# How a nanobody fits a CHC2 zinc finger domain

The starting design is a nanobody modelled against the strands and loops of a CHC2 zinc finger domain-containing protein from Lachnospiraceae. Every structure and binding effect here is computed, not measured.

Target: MSIFAKVKERVTAIDAFRYYGIAVNNKGMCCCPFHNDKHPSMKVDNRYHCFACGADGDVIDFVSNYFGLSIIDSVKKLNEDFFLGIEFGYDNGKTYR

Starting nanobody: QVQLVETGGGLVQPGGSLKLSCAASGSISSLDFLGWYRQAPGKQRELVATMASDGTTNSEDSVKGRFTISRDNAKNTVYLQMNSLKPEDTAVYYCNAVDIGYDLEEYWGQGTQVTVSS

Structure prediction before any mutation:
């Protein structure tokens, strides 16, 4: 199982949104962090999708776009912040995400 | 419950234009988002254009300046004007409407084929 799959198995987009301080209501909606959103326009569960601007992704994409990090640095951040205990090796021959 | 029916698809040459229509079975003025999505063979469905209830619109970068979403509330109809069509615009186009209300409700049409080919 790839390190990307291990993270996505353990942390949903909604988990990360709430952890990093984005309010997600009981309907799974939030104000989109990727455009100037006045009303909840983003659906969040295991993934996110904004009906206003089209922002879409998984938990790793969220961290990458929200913090301006590479994909691998986003995985490292999630691993550290959620105490996942994933061990990293050389980043050659990475498999499917 | 709202039903959506797309029309206006067809075969067009590169550089041509089409106008898609989406007829809604009920009032569209109360819906929070109206949108057009597309799905090409072997690809995921992607956002093309959206319109919020206040009239604010957004389009994907690849269609900016070429495609325009609009609506006619009196006719309960959403439009997508497509200009300067390219072969890569070939896809099934879907109308979407979102009512966030008490529960999130997403309504989808059955789609209309747009084919851009010489």
């Amino acid at each position: 199982m790839s390190i990307f799959a291990k993270v996505k198995e353990r942390v949903t987009a909604i988990d990360a949104f709430r952890y990093y301080g984005i309010a997600v209501n009981n309907k799974g909606m939030c104000c989109c962090p990727f455009h100037n959103d006045k009303h909840p326009s983003m659906k969040v569960d295991n993934r996110y999708h904004c009906f206003a601007c089209g922002a879409d992704g998984d938990v790793i994409d969220f961290v990458s776009n929200y913090f301006g990090l590479s994909i691998i640095d986003s995985v490292k951040k999630l691993n550290e912040d959620f105490f996942l205990g994933i061990e990293f090796g050389y980043d050659n021959g990475k498999t499917y995400r | 419950q709202v039903q959506l029916v797309e029309t206006g698809g067809g075969l067009v040459q590169p550089g041509g234009s089409l106008k898609l229509s989406c007829a809604a079975s009920g009032s569209i003025s109360s819906l929070d988002f109206l949108g057009w999505y597309r799905q090409a063979p072997g690809k995921q469905r992607e956002l093309v254009a959206t319109m919020a209830s206040d009239g604010t619109t957004n389009s994907e970068d690849s269609v900016k300046g070429r495609f325009t979403i609009s609506r006619d509330n009196a006719k309960n109809t959403v439009y997508l004007q497509m200009n300067s069509l390219k072969p890569e615009d070939t896809a099934v186009y879907y109308c979407n409407a979102v009512d966030i209300g008490y529960d999130l409700e997403e309504y989808w049409g059955q789609g209309t084929q747009v084919t851009v080919s010489s």

Numbering is sequential along each chain, without an antibody scheme. Of the nanobody's binding loops, CDR1 rests Phe33 on the target, while CDR2 hydrogen-bonds to its backbone through Thr50 and Asn58. CDR3, from Val98 to Glu106, covers target Lys27, Met29, Lys43 and Phe51. Framework residues Tyr37 and Leu47 meet target His49 and Gly54, respectively.

Each mutant is made from and compared with the reference, the best design so far.

## 1. Phe33Val + Asn58Phe

Phe33 lies against target Ser41, Phe51 and Ala52, and Asn58 hydrogen-bonds to the target's Cys53 backbone. What if one shrinks and the other grows?

The mutant scores far below the reference, with no reliable pose. Valine may leave a gap, and phenylalanine's side chain cannot replace asparagine's hydrogen bond.

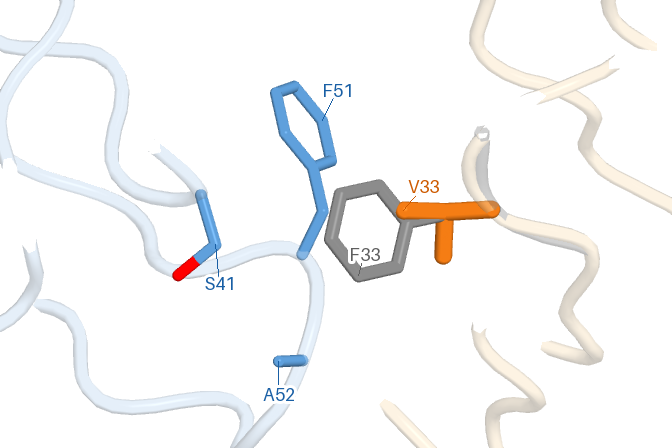
Phe33Val laid onto the reference pose, with the old side chain gray, the new one orange, and target Ser41, Phe51 and Ala52 blue. The close-ups each come from a single predicted structure, whose polar contacts are dashed; the description keeps to bonds found in a majority of the models.

## 2. Val98Phe + Ile100Met

Val98 touches target Phe51, and Ile100 target Met29. How do other hydrophobic side chains fare here?

They are predicted to be very harmful, leaving the placement uncertain. A ring at 98 may crowd the target's Phe51.

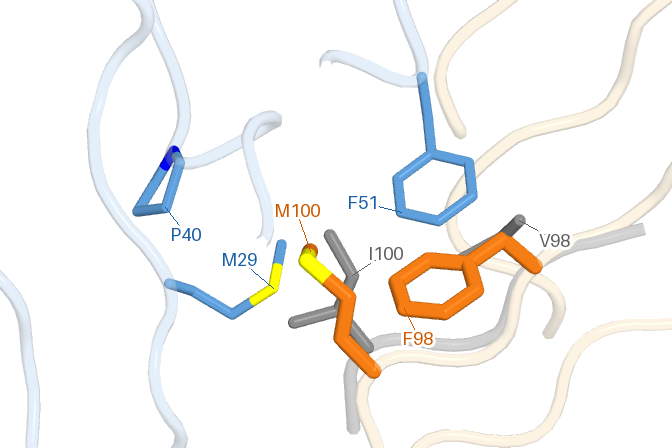
Ile100Met + Val98Phe beside target Met29, Pro40 and Phe51.

## 3. Thr50Arg + Asp103Ser + Glu106Pro

On the target, Thr50 bonds to Ala52's backbone, Asp103 grazes Lys27, and Glu106 forms a salt bridge with Lys43. What does replacing them do?

Predicted affinity is much lower, and no clear pose emerges. Arginine may be too long, and proline cannot pair with lysine's charge.

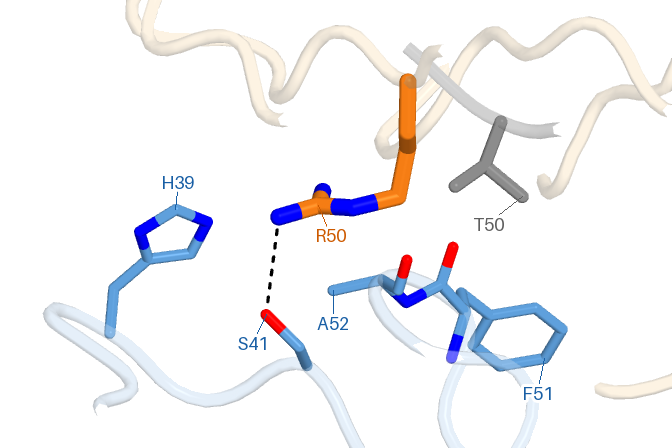
Thr50Arg beside target His39, Ser41, Phe51 and Ala52.

## 4. Phe33Arg + Ile100Trp + Glu106Trp

Phe33 and Glu106 touch target Phe51, while Ile100 covers target Met29. What do longer or broader side chains bring?

The mutant comes out far behind in the prediction, without a dependable pose. Crowding and the missing negative charge are plausible causes.

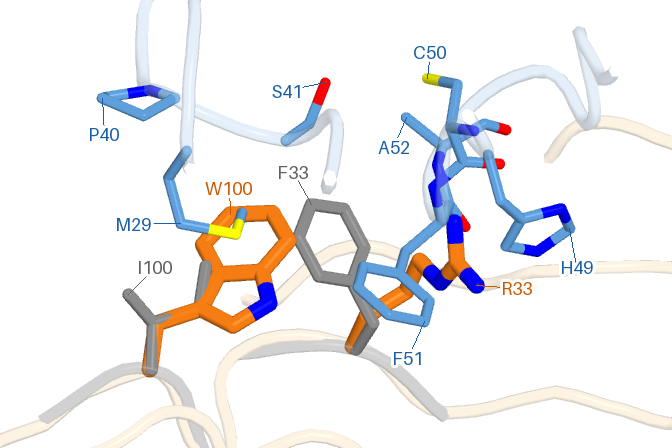
Phe33Arg + Ile100Trp on the reference pose, near target Met29, Ser41 and Phe51.

## 5. Phe33Leu + Ile100Leu + Asp103Gln

These binder positions meet target Phe51, Met29 and, faintly, Lys27. What about milder substitutions?

These too score far below the reference and cannot be placed reliably. Hydrophobicity survives at 33 and 100, so shape may matter.

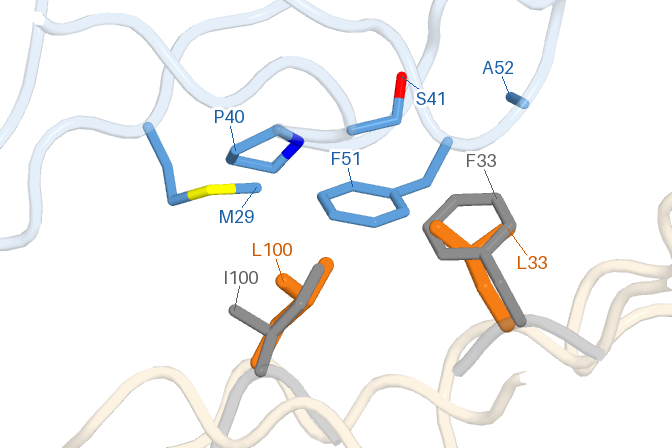
Phe33Leu + Ile100Leu beside target Met29, Ser41, Phe51 and Ala52.

## 6. Gly101Arg + Asp103Glu

In CDR3, Gly101's backbone hydrogen-bonds to target Lys27, which Asp103 brushes. What happens when both residues grow?

Predicted affinity is higher, making this the reference. Arg101 only grazes that lysine and Glu103 has no lasting contact, but Glu106 gains packing against target Lys43. The benefit may be indirect, through loop shape.

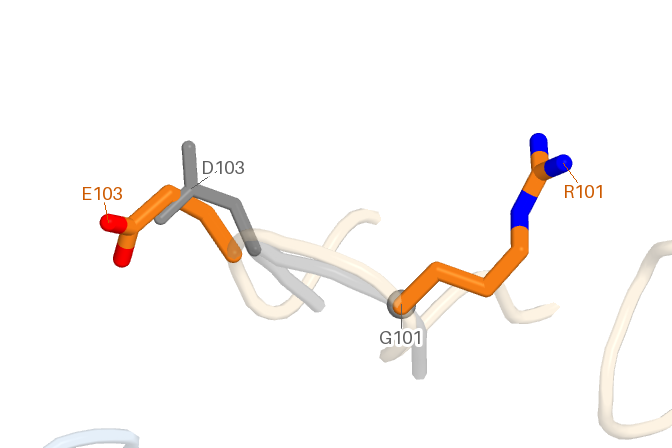
Gly101Arg + Asp103Glu, with no target residue close enough to draw.

## 7. Phe33Pro + Thr50Ile + Tyr102Glu

Phe33 and Thr50 now both meet target Phe51 and Ala52, and Tyr102's backbone bonds to target Lys27. How does changing them play out?

The combination is far inferior by the score, with no settled pose. Losing the ring at 33 or the hydroxyl at 50 could be responsible.

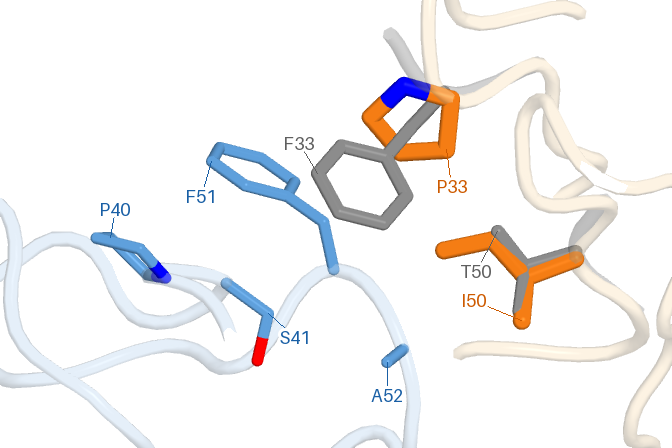
Phe33Pro + Thr50Ile on the reference pose, near target Pro40, Ser41, Phe51 and Ala52.

## 8. Phe33Trp + Thr50Ser + Asn96Ser

Phe33 and Thr50 share target Ala52, while CDR3's Asn96 skims target Phe51. What if the ring grows and the others shrink?

This mutant comes out ahead in the prediction and becomes the reference. Trp33 keeps the old packing and adds a hydrogen bond to the target's Pro40 backbone. Ser50 bonds to the backbone of target Ala52, and Ser96 makes no consistent contact. A broad ring and a small hydroxyl may fit well together, though no substitution is isolated.

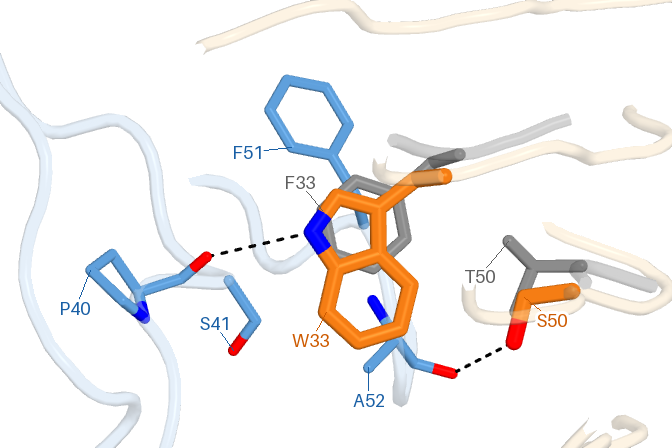
Phe33Trp + Thr50Ser beside target Pro40, Ser41, Phe51 and Ala52.

## 9. Asn58Asp + Leu104Ala

Asn58 now bonds to the target's Ala52 backbone, and Leu104 lies across target Met29, Lys43 and Phe51. What follows from charging one and trimming the other?

Predicted affinity is much lower, and the pose is uncertain. Aspartate lacks asparagine's hydrogen-bond donor and alanine covers less surface, and either could contribute.

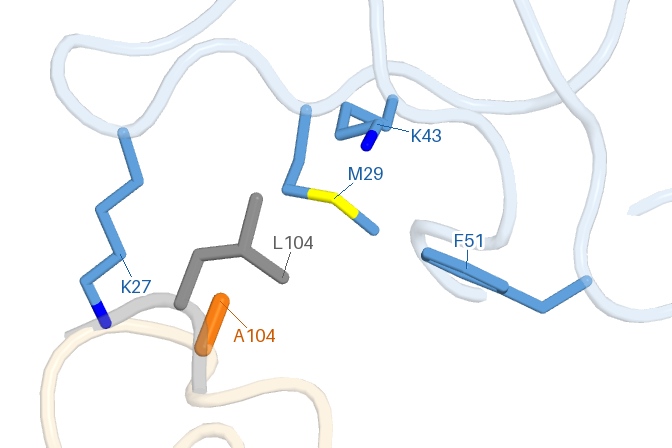
Leu104Ala on the reference pose, near target Lys27, Met29, Lys43 and Phe51.

## 10. Trp33Phe + Arg101Gly + Glu106Asp

Trp33 reaches target Pro40 and Ala52, Arg101 skims target Lys27, and Glu106 pairs with target Lys43. What do two reversions and a shorter acid do?

They are predicted to be harmful. Gly101 regains its backbone bond, but Phe33 loses those contacts and Asp106 the salt bridge, suggesting insufficient reach.

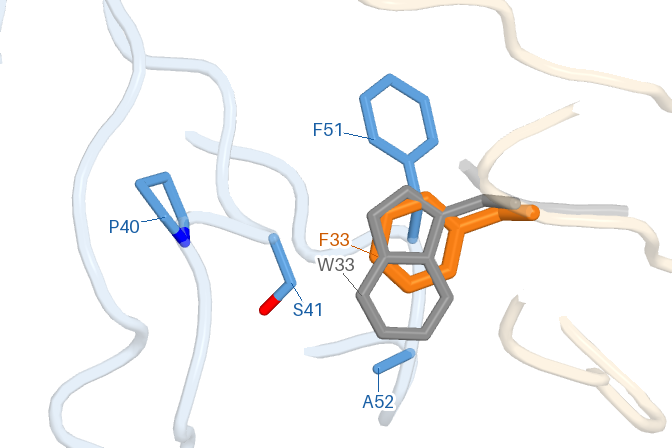
Trp33Phe beside target Pro40, Ser41, Phe51 and Ala52.

## 11. Tyr102Trp + Leu104Val + Glu106Gln

Tyr102's backbone holds target Lys27, while Leu104 and Glu106 share target Lys43 and Phe51. How do related side chains compare?

They are predicted to be harmless, scoring about level, so the reference stays. Val104 keeps leucine's contacts, and Gln106 still touches target Phe51. The salt bridge seems dispensable in this setting.

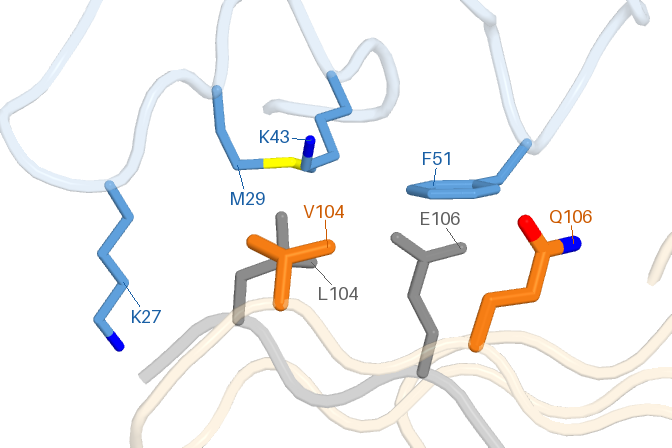
Leu104Val + Glu106Gln beside target Lys27, Met29, Lys43 and Phe51.

## 12. Tyr102Arg + Glu106Arg

Tyr102 meets target Lys27, and Glu106 target Lys43. What does arginine do at both sites?

The mutant scores far below the reference and has no trustworthy pose. Repulsion from the target's positively charged lysines is a likely reason.

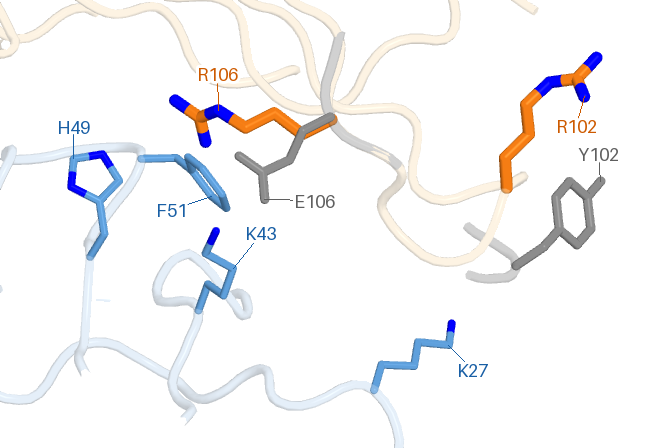
Glu106Arg + Tyr102Arg on the reference pose, near target Lys27, Lys43, His49 and Phe51.

## 13. Ser50Ile + Ile100Thr

Ser50 bonds to target Ala52, and Ile100 touches target Met29 and Lys27. What if they trade polar and hydrophobic character?

The result is far inferior by the score. Ile50 hardly meets the target, Thr100 keeps only its backbone bond to target Lys27, and Trp33 loses contacts. Isoleucine, bulkier and lacking a hydroxyl, may disturb the fit around target Ala52.

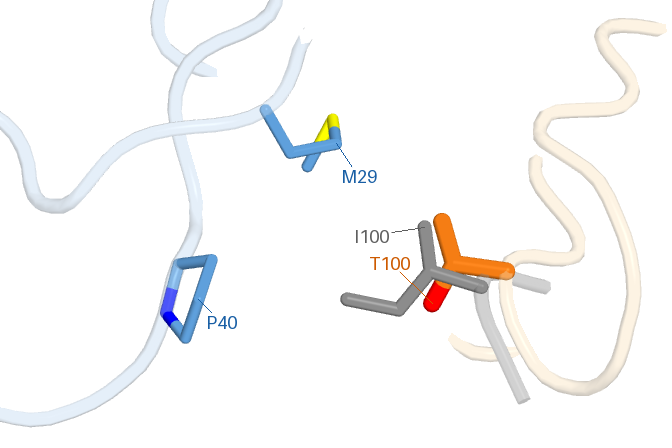
Ile100Thr beside target Met29 and Pro40.

## 14. Ser50Leu + Asn58Pro + Ile100Pro

Ser50 and Asn58 bond to the target's Ala52 backbone, and Ile100's backbone to target Lys27. How do leucine and prolines fare?

They come out far behind in the prediction, with the placement unresolved. None of these side chains can hydrogen-bond, and proline may also distort the backbone.

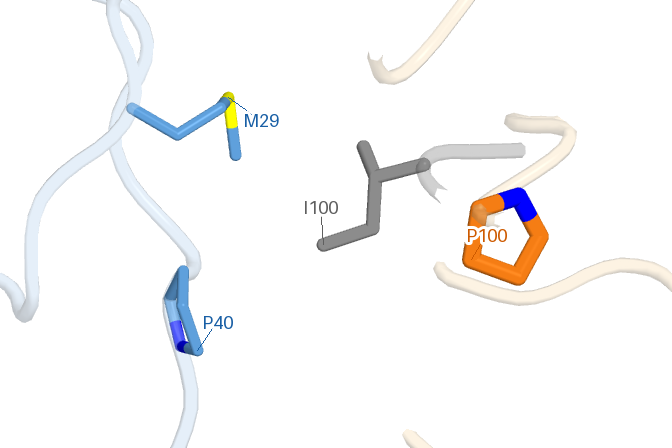
Ile100Pro on the reference pose, near target Met29 and Pro40.

## 15. Leu31Phe + Asn58Arg + Ile100Thr

CDR1's Leu31 has no regular partner, whereas Asn58 meets target Ala52 and Ile100 target Lys27 and Met29. What does this combination do?

It is predicted to be helpful and becomes the reference. Arg58 lies against target His35 and Ala52, Thr100 keeps isoleucine's contacts, and Phe31 remains unengaged. Arginine's reach may explain the gain. Thr100's presence here also points to Ile50 as the likelier problem in mutant 13.

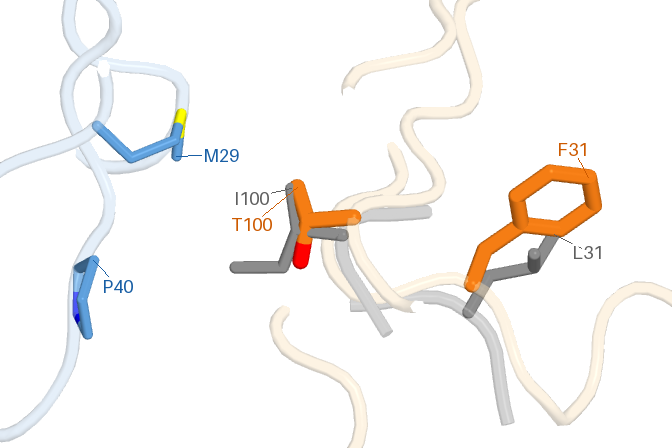
Ile100Thr + Leu31Phe, with target Met29 and Pro40.

## 16. Ser50Asp + Tyr102Gly + Leu104Pro

Ser50 bonds to target Ala52, Tyr102 now just grazes target Lys27, and Leu104 covers target Met29. What comes of altering charge and backbone flexibility?

Predicted affinity is far lower, with no convincing pose. Aspartate may be costly to bury, while glycine and proline could reshape CDR3.

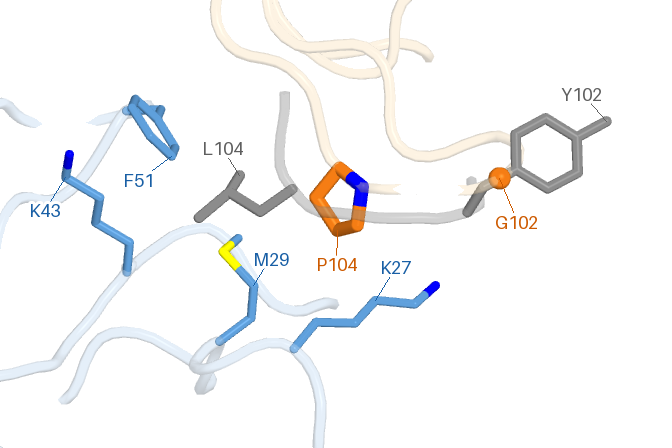
Leu104Pro + Tyr102Gly on the reference pose, near target Lys27, Met29, Lys43 and Phe51.

## 17. Thr100Asn + Tyr102Met + Leu104Phe

Thr100 and Leu104 share target Met29, with Tyr102 near target Lys27. How does CDR3 respond to these replacements?

The mutant scores far below the reference. Phe104 keeps leucine's contacts and Met102's backbone bonds to target Lys27, but Asn100 leaves target Met29. Glu106 also loses its salt bridge and its contact with target Phe51, suggesting a shifted loop.

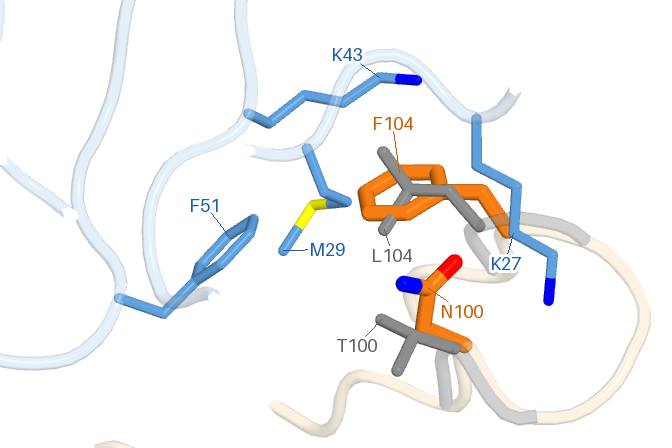
Leu104Phe + Thr100Asn beside target Lys27, Met29, Lys43 and Phe51.

## 18. Trp33Phe + Leu104Ala

Trp33 and Leu104 both rest on target Phe51 and its surroundings. What if both get smaller?

The pair is inferior by the score. Phe33 gives up target Ala52 and Ala104 target Met29, so thinner packing is a likely cause.

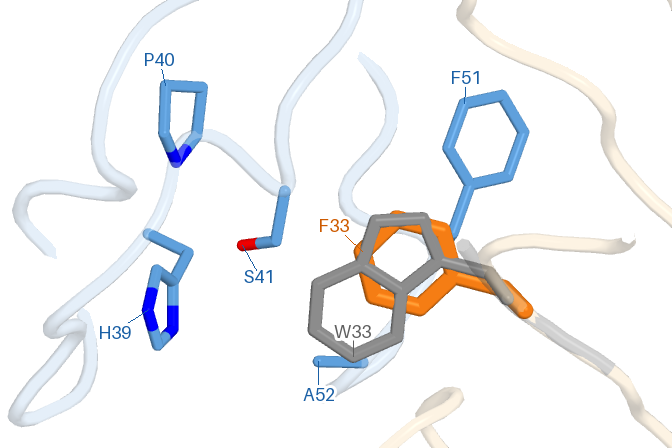
Trp33Phe beside target His39, Pro40, Ser41, Phe51 and Ala52.

## 19. Arg58Tyr + Leu104Phe + Glu106Asp

Arg58 touches target His35 and Ala52, while Leu104 and Glu106 meet target Lys43 and Phe51. What do two rings and a shorter acid change?

Predicted affinity is about the same, and the reference stays. Phe104 preserves the packing and Asp106 disengages. Tyr58 hydrogen-bonds to target Asp37 and His39, perhaps offsetting that loss.

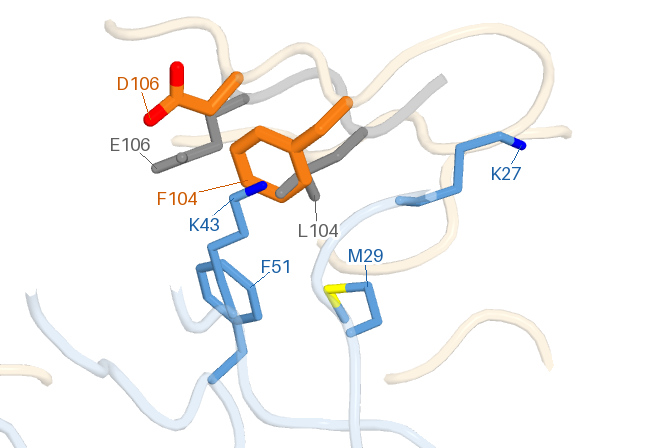
Leu104Phe + Glu106Asp beside target Lys27, Met29, Lys43 and Phe51.

## What this target wants

The best design is mutant 15, which carries forward the substitutions of mutants 6 and 8. It scores far above the start, and its interface is predicted with confidence.

Final nanobody: QVQLVETGGGLVQPGGSLKLSCAASGSISSFDWLGWYRQAPGKQRELVASMASDGTTRSEDSVKGRFTISRDNAKNTVYLQMNSLKPEDTAVYYCSAVDTRYELEEYWGQGTQVTVSS

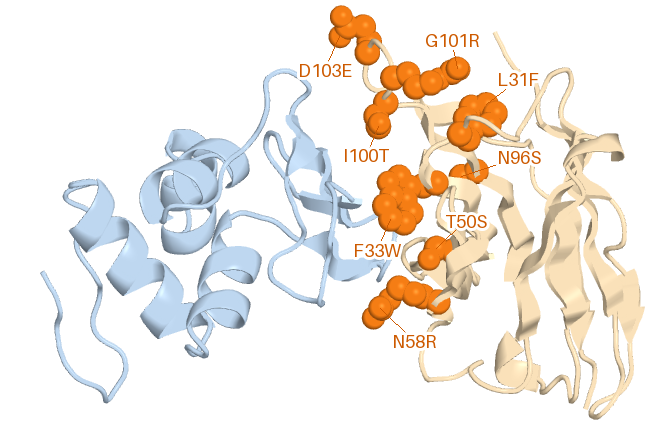
The final complex, with the target pale blue, the binder pale orange, and side chains that differ from the start as orange spheres.

The predictions favor close packing around target Phe51 and Ala52, with a broad aromatic at binder position 33, preferably tryptophan, and a small hydroxyl side chain at 50. Binder Tyr37, Leu47 and Val98 complete this patch, though none is tested alone. At 58, arginine or tyrosine can extend the interface toward the target's loop histidines.

In CDR3, they favor backbone hydrogen bonds to target Lys27, threonine or isoleucine at 100 against target Met29, and a hydrophobic residue larger than alanine at 104. Glutamate at 106 suits target Lys43, although some combinations score level without that salt bridge.

Because the substitutions come in groups, the warnings are tentative. The predictions disfavor nonaromatic residues at 33, bulky or charged residues at 50, proline at the interface, and arginines at 102 and 106 facing the target's lysines.